# Substitutions in a nanobody against an excisionase family DNA binding protein

The surface covered by this nanobody combined short β-strands, the turn between them and a proline-containing stretch near the N-terminus. It offered hydrophobic side chains, exposed backbone and several basic residues. The target was a bacterial excisionase family DNA binding protein. All structures and effects on binding described here came from computational prediction, not from experiments.

Target sequence: MRSAPKPASVTIAELAEQWGCSDKTVRRLISSGQLPAYRVGKRLIRILQEDADSFARRIPSAKVVA

Starting nanobody: QVQLVESGGGLVQPGGSLRLSCAASGRDVSLFSRYALAWFRQAPGQGLEAVATIDSSGSETYYADSVKGRFTISRDNSKNTLYLQMNSLRAEDTAVYYCAAIEEDSSYDGYWGQGTLVTVSS

Residues were numbered sequentially along each chain, not by an antibody scheme. At the start, the binder's framework residues F40, L48, A50 and W112 covered a patch that included target P5, P7, Y38 and L48. Among the binder's variable loops, CDR2 ran along target Y38 to K42, and CDR3 met target R46.

## Round 1: L31→R/I102→L/S106→G

Binder L31, in CDR1, had no stable target contact. In CDR3, I102 rested on target R46, while S106 grazed target E14 and R46. Together, the three substitutions were predicted to stabilize the complex, and this variant became the working design.

L102 packed against target V40, the G106 backbone hydrogen-bonded to target R46, and R31 made no lasting contact. Elsewhere, binder D55 and Y108 gained contacts, while binder L48, T53 and E60 lost some packing. Glycine's flexibility may have helped the loop settle, but no substitution could be credited individually.

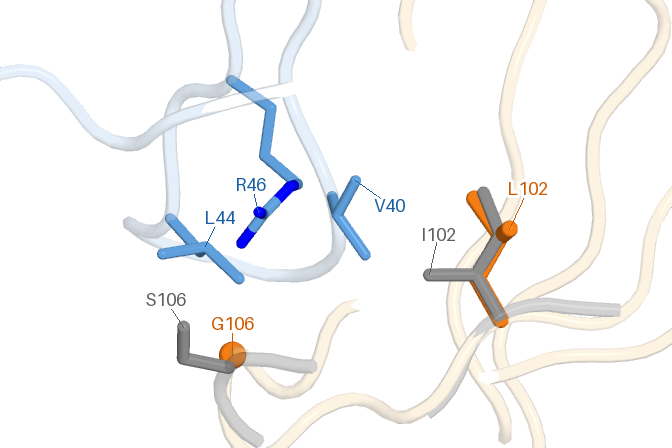
S106→G and I102→L near target V40, L44 and R46, with the old binder laid onto the new pose (old side chains gray, new ones orange, target residues blue). The close-ups each come from a single predicted structure, whose polar contacts are dashed; a bond that most other predictions lack is treated as absent in the text.

## Round 2: E104→M

In CDR3, E104 only brushed target G41 and L44. With methionine there, the variant ranked lower and was set aside.

M104 still brushed target L44, but binder G106 traded its bond to target R46 for one to target Y38, and binder D105 bonded to that arginine instead. Removing a negative charge near a basic surface may have rearranged the loop.

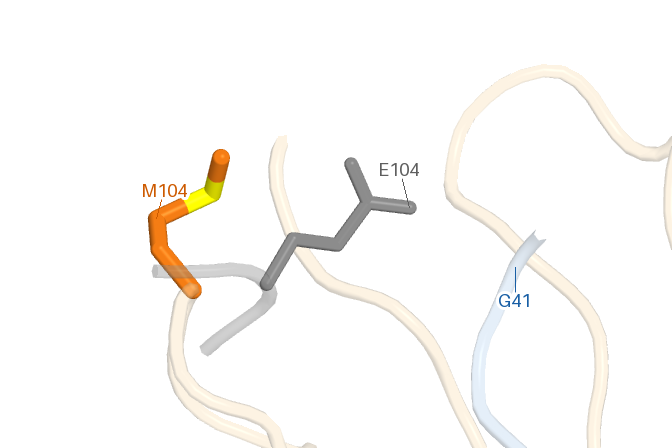
E104→M beside target G41.

## Round 3: T53→Y

T53, in CDR2, hydrogen-bonded to the backbone of target R39. Tyrosine was predicted to destabilize the complex severely, so threonine stayed.

No reliable binding orientation emerged. A large aromatic ring probably could not fit where a short side chain had reached the target backbone.

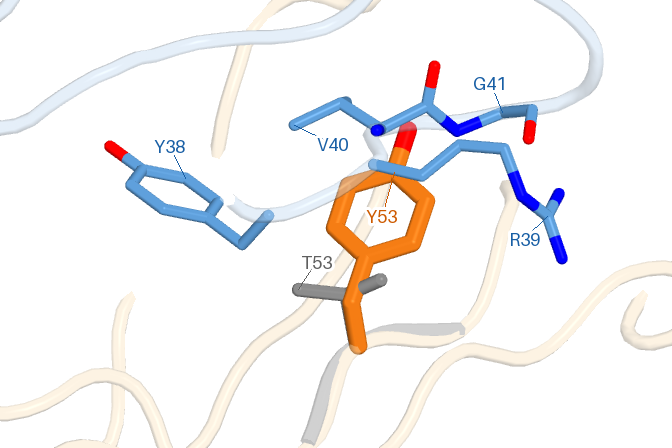
T53→Y laid onto the earlier design's pose, with target Y38, R39, V40 and G41.

## Round 4: G110→F

G110, in CDR3, made no persistent contact with the target. Predicted binding was greatly reduced by phenylalanine, and the substitution was dropped.

The variant could not be placed with confidence, and no direct contact explained the loss. The loop may have needed glycine's small size or backbone freedom.

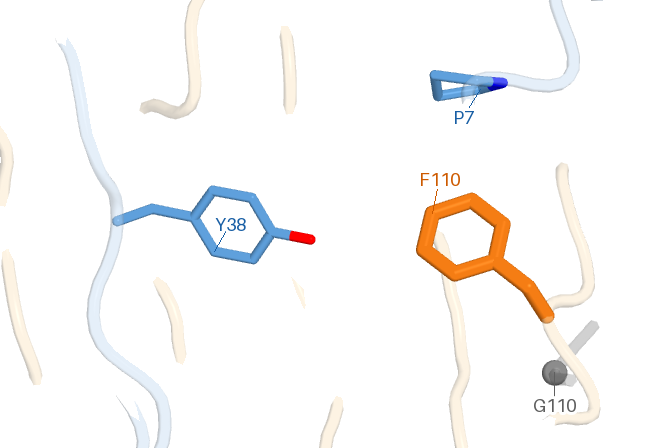
G110→F with target P7 and Y38.

## Round 5: D55→L

CDR2 residue D55 lay against target G41, in the turn. The leucine variant ranked far lower, leaving the working design as it was.

Its placement was uncertain. Leucine resembles aspartate in shape but lacks its charge and side-chain hydrogen bonding, which probably mattered so close to target K42.

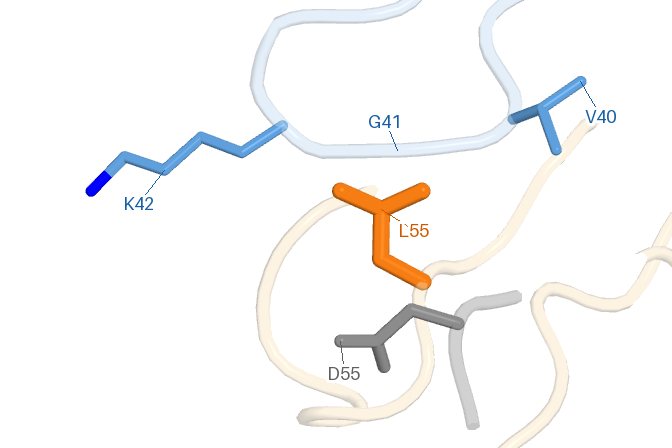
D55→L with target V40, G41 and K42.

## Round 6: S56→A/E60→D/G110→F

E60, in CDR2, formed a salt bridge with target R39 and packed against target K42. Binder S56 and G110 had no regular partners. The combination was predicted to destabilize the complex greatly and was discarded.

There was no dependable pose to inspect. Because G110→F had caused a large drop alone, this round said little about the other two substitutions.

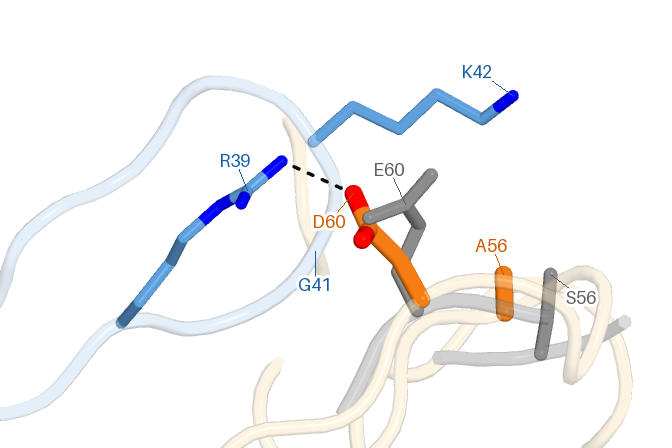
E60→D and S56→A with target R39, G41 and K42.

## Round 7: E60→Q

This substitution neutralized binder E60, the salt-bridge partner of target R39, while preserving its length. Predicted binding was essentially unchanged, and the working design kept glutamate.

Q60 lost the bridge but still lay against target K42, and binder Y108 gained contact with target S9. Either the bridge contributed little, as is common for solvent-exposed ion pairs, or the new contact offset its loss.

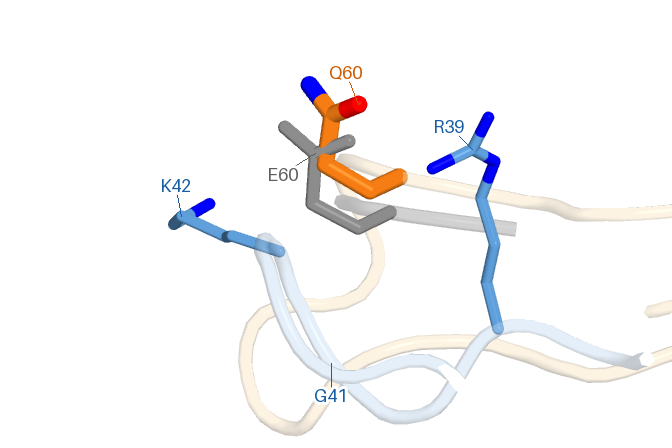
E60→Q with target R39, G41 and K42.

## Round 8: Y108→K

In CDR3, Y108 rested on target P7 and A8 and hydrogen-bonded to that proline's backbone. Lysine improved predicted binding and was carried forward.

K108 exchanged those contacts for a salt bridge with target E14, on a helix. Its long, positively charged side chain apparently suited this acidic spot on a largely basic site.

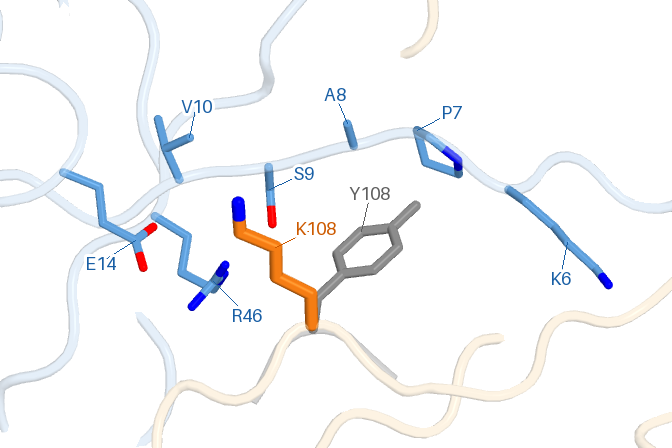
Y108→K with target K6, P7, A8, S9, V10, E14 and R46.

## Round 9: Y62→D/L102→M/S107→Q

Y62, in CDR2, packed against target Y38 and R39 and hydrogen-bonded to the backbone of target A37. In CDR3, L102 now lightly touched target Y38 and V40, and S107 grazed target R46. The triple variant ranked lower and was not kept.

The binder shifted, with D62 contacting target R39 and bonding to its backbone. M102 skimmed target V40, Q107 had no stable partner, and framework Y98 left target P5. Lost packing may have contributed, though the three effects could not be separated.

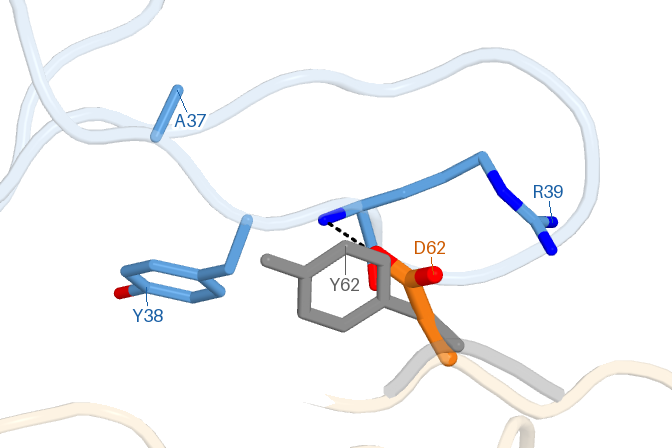
Y62→D with target A37, Y38 and R39.

## Round 10: D55→L/G106→N/S107→K

Binder D55 lightly touched target G41, the G106 backbone bonded to target R46, and binder S107 brushed the same arginine. Replacing all three sharply reduced predicted binding, so none was retained.

The prediction gave no trustworthy orientation. D55→L, already unfavorable alone, could have been enough to explain this, leaving the CDR3 substitutions unresolved.

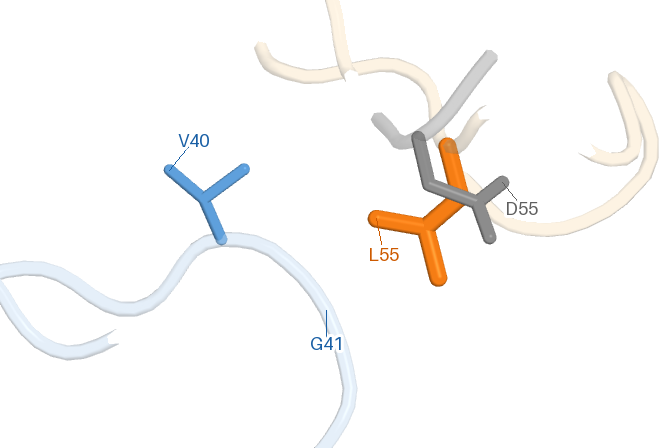
D55→L with target V40 and G41.

## Round 11: E104→M

Methionine was tried again, now with K108 in the binder and E104 just touching target L44. This time the variant ranked far lower, and glutamate remained.

M104 made only glancing contact with target V40 and L44, which did not explain so large a drop. Both tests suggested that glutamate mattered through overall charge or loop shape.

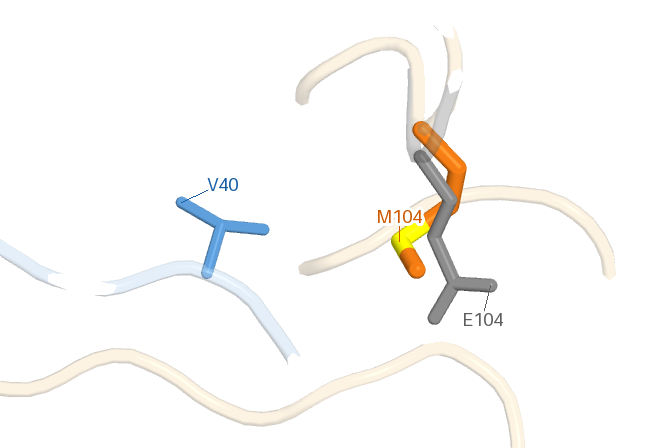
E104→M beside target V40.

## Round 12: T53→N/T61→M/L102→R

In CDR2, T53 and the backbone of T61 hydrogen-bonded to target R39, while L102 in CDR3 grazed target Y38 and V40. These substitutions were predicted to destabilize the complex markedly and were rejected.

The binder adopted a different pose. N53 met target L48 and E50, R102 lay on target P36, A37 and Y38, and M61 had no lasting contact. These new partners probably reflected a loss of CDR2's alignment with the target strand.

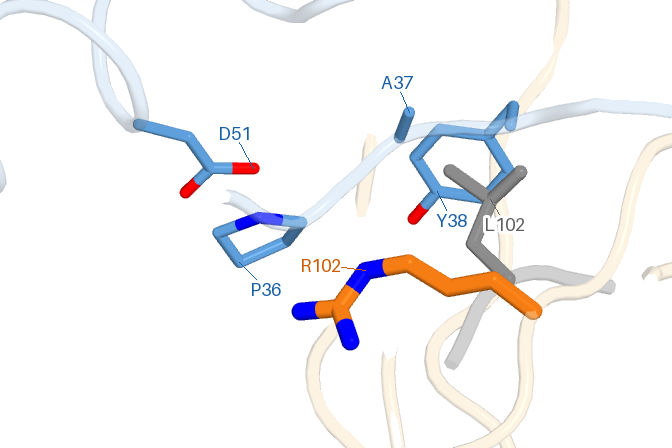
L102→R with target P36, A37, Y38 and D51, the old binder laid onto the new pose.

## Round 13: E60→W/L102→W/E104→W

Binder E60 bridged to target R39 and rested on target G41 and K42. Binder L102 skimmed target Y38 and V40, and binder E104 skimmed target L44. With three tryptophans, predicted binding fell steeply, and the working design stood.

No convincing pose was found. Added bulk and the loss of two negative charges were both plausible causes.

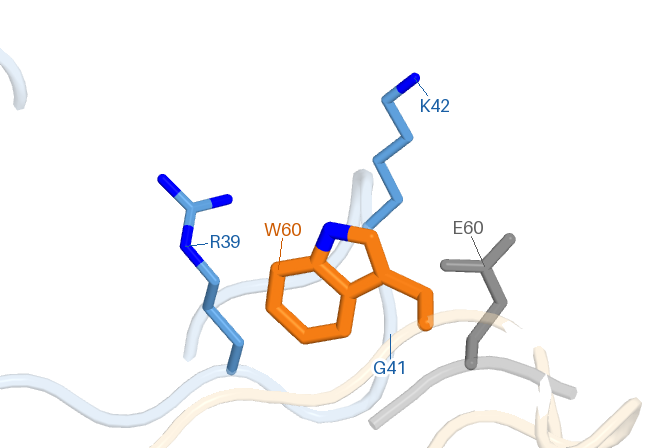
E60→W with target R39, G41 and K42.

## Round 14: D55→W/E60→Q/K108→E

Binder D55 brushed target G41, while binder E60 and K108 formed salt bridges with target R39 and E14, respectively. The variant ranked much lower and was dropped.

Its orientation remained unresolved. Since E60→Q had been neutral earlier, the likelier causes were tryptophan crowding the target's turn or E108 repelling target E14.

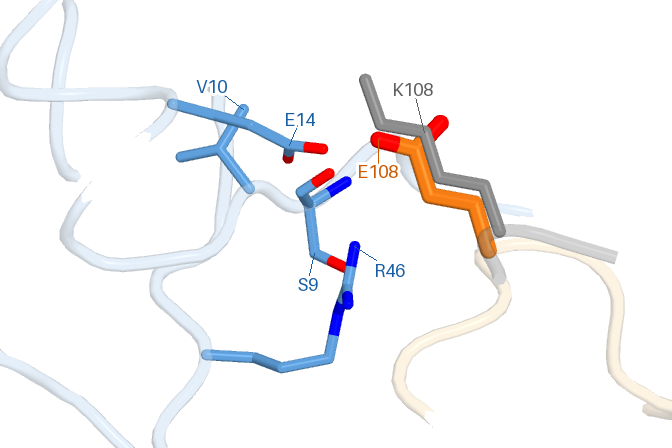
K108→E with target S9, V10, E14 and R46.

## Round 15: S56→P/L102→A/K108→Y

Binder S56 had no consistent contact, L102 lightly met target Y38 and V40, and K108 paired with target E14. A large destabilization was predicted for this set, which was not adopted.

The binder could not be positioned reliably. Restoring tyrosine undid the gain of round 8, while proline may have distorted CDR2 and alanine may have left a gap.

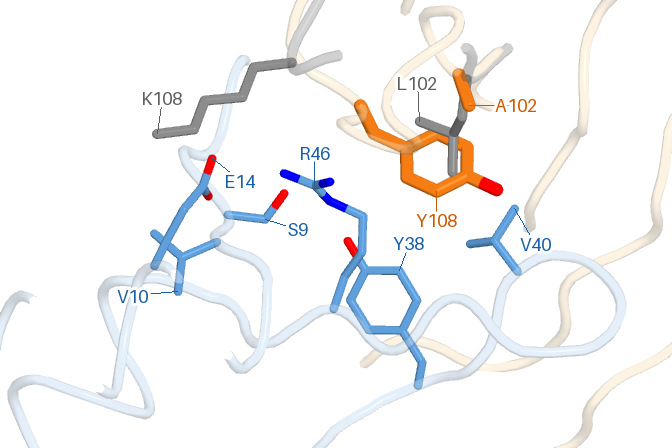
K108→Y and L102→A laid onto the earlier design's pose, with target S9, V10, E14, Y38, V40 and R46.

## Round 16: Y62→K

Binder Y62 still lay against target Y38 and R39 and bonded to the backbone of target A37. Lysine reduced predicted binding drastically and was discarded.

Without a credible pose, the reason could only be inferred: a positive charge beside target R39 was probably repelled.

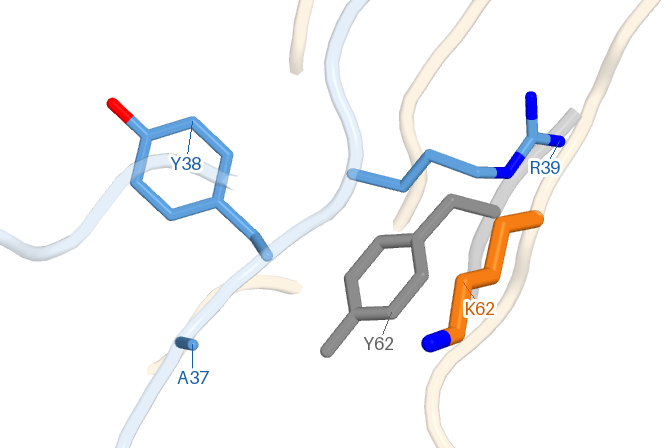
Y62→K with target A37, Y38 and R39.

## Round 17: Y62→Q

The same binder tyrosine, touching target A37, Y38 and R39, was changed to glutamine. This variant ranked higher and became the working design.

Q62 hydrogen-bonded to the backbone of target R39. Target K42 lost its packing with binder E60 but gained a salt bridge to binder D55 and a hydrogen bond to binder S59, and binder A36 reached target V40. A slimmer, neutral side chain may have let CDR2 seat better. D62 had also bonded to that backbone in round 9, but with a charge and two accompanying substitutions, so the bond alone was no guarantee.

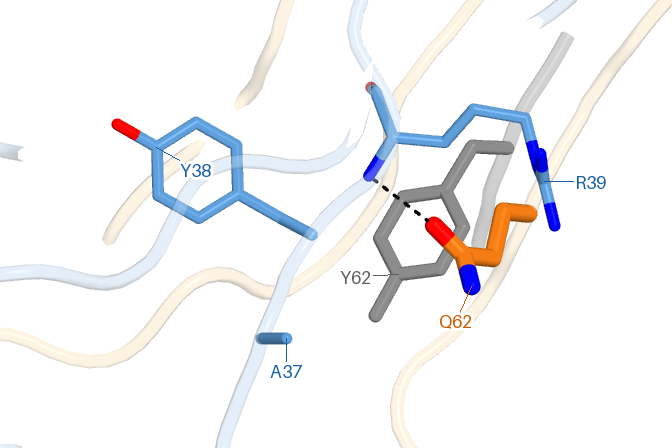
Y62→Q with target A37, Y38 and R39.

## Round 18: S59→E

S59, in CDR2, hydrogen-bonded to target K42. Glutamate left predicted binding about the same, and serine was retained.

E59 formed a salt bridge with target K42, and binder D55 added packing on that lysine. Another acidic partner may have offered little beyond the hydrogen bond it replaced.

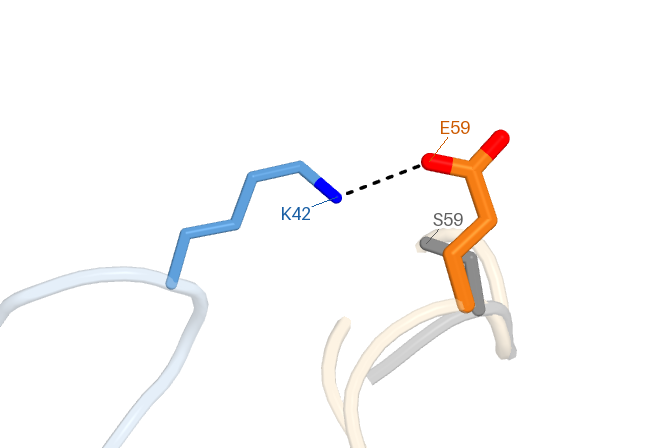
S59→E beside target K42.

## The resulting design and the target's preferences

The best design came from round 17 and carried L31→R/Y62→Q/I102→L/S106→G/Y108→K. It ranked far higher than the starting nanobody, although its interface was predicted with only moderate confidence.

Final sequence: QVQLVESGGGLVQPGGSLRLSCAASGRDVSRFSRYALAWFRQAPGQGLEAVATIDSSGSETQYADSVKGRFTISRDNSKNTLYLQMNSLRAEDTAVYYCAALEEDGSKDGYWGQGTLVTVSS

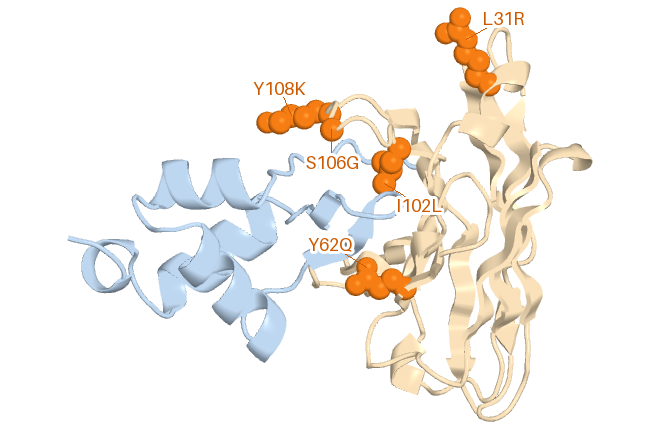
The whole final complex, with the target pale blue, the binder pale orange and side chains that differ from the start as orange spheres.

The predictions favored a binder with a hydrophobic framework face flanked by polar loop contacts. Binder F40, L48, A50, Y98 and W112 covered target P5, P7, Y38 and L48, though these framework positions were never varied.

In CDR2, the preferred residues were a small hydrogen-bonding threonine at 53 and a neutral glutamine at 62, both addressing the backbone of target R39, plus aspartate at 55 for target K42. Positions 59 and 60 each tolerated a polar alternative. In CDR3, the predictions favored lysine at 108 for target E14 and glutamate at 104. Leucine at 102, against target V40, and glycine at 106, bonded to target R46, were supported only as part of a group.

The clearest substitutions to avoid in the binder were aromatic bulk at 53 or 110, hydrophobic replacements for the acids at 55 or 104, and a positive charge at 62. Overall, the modelled surface preferred side chains that left its backbone accessible and matched its local charge.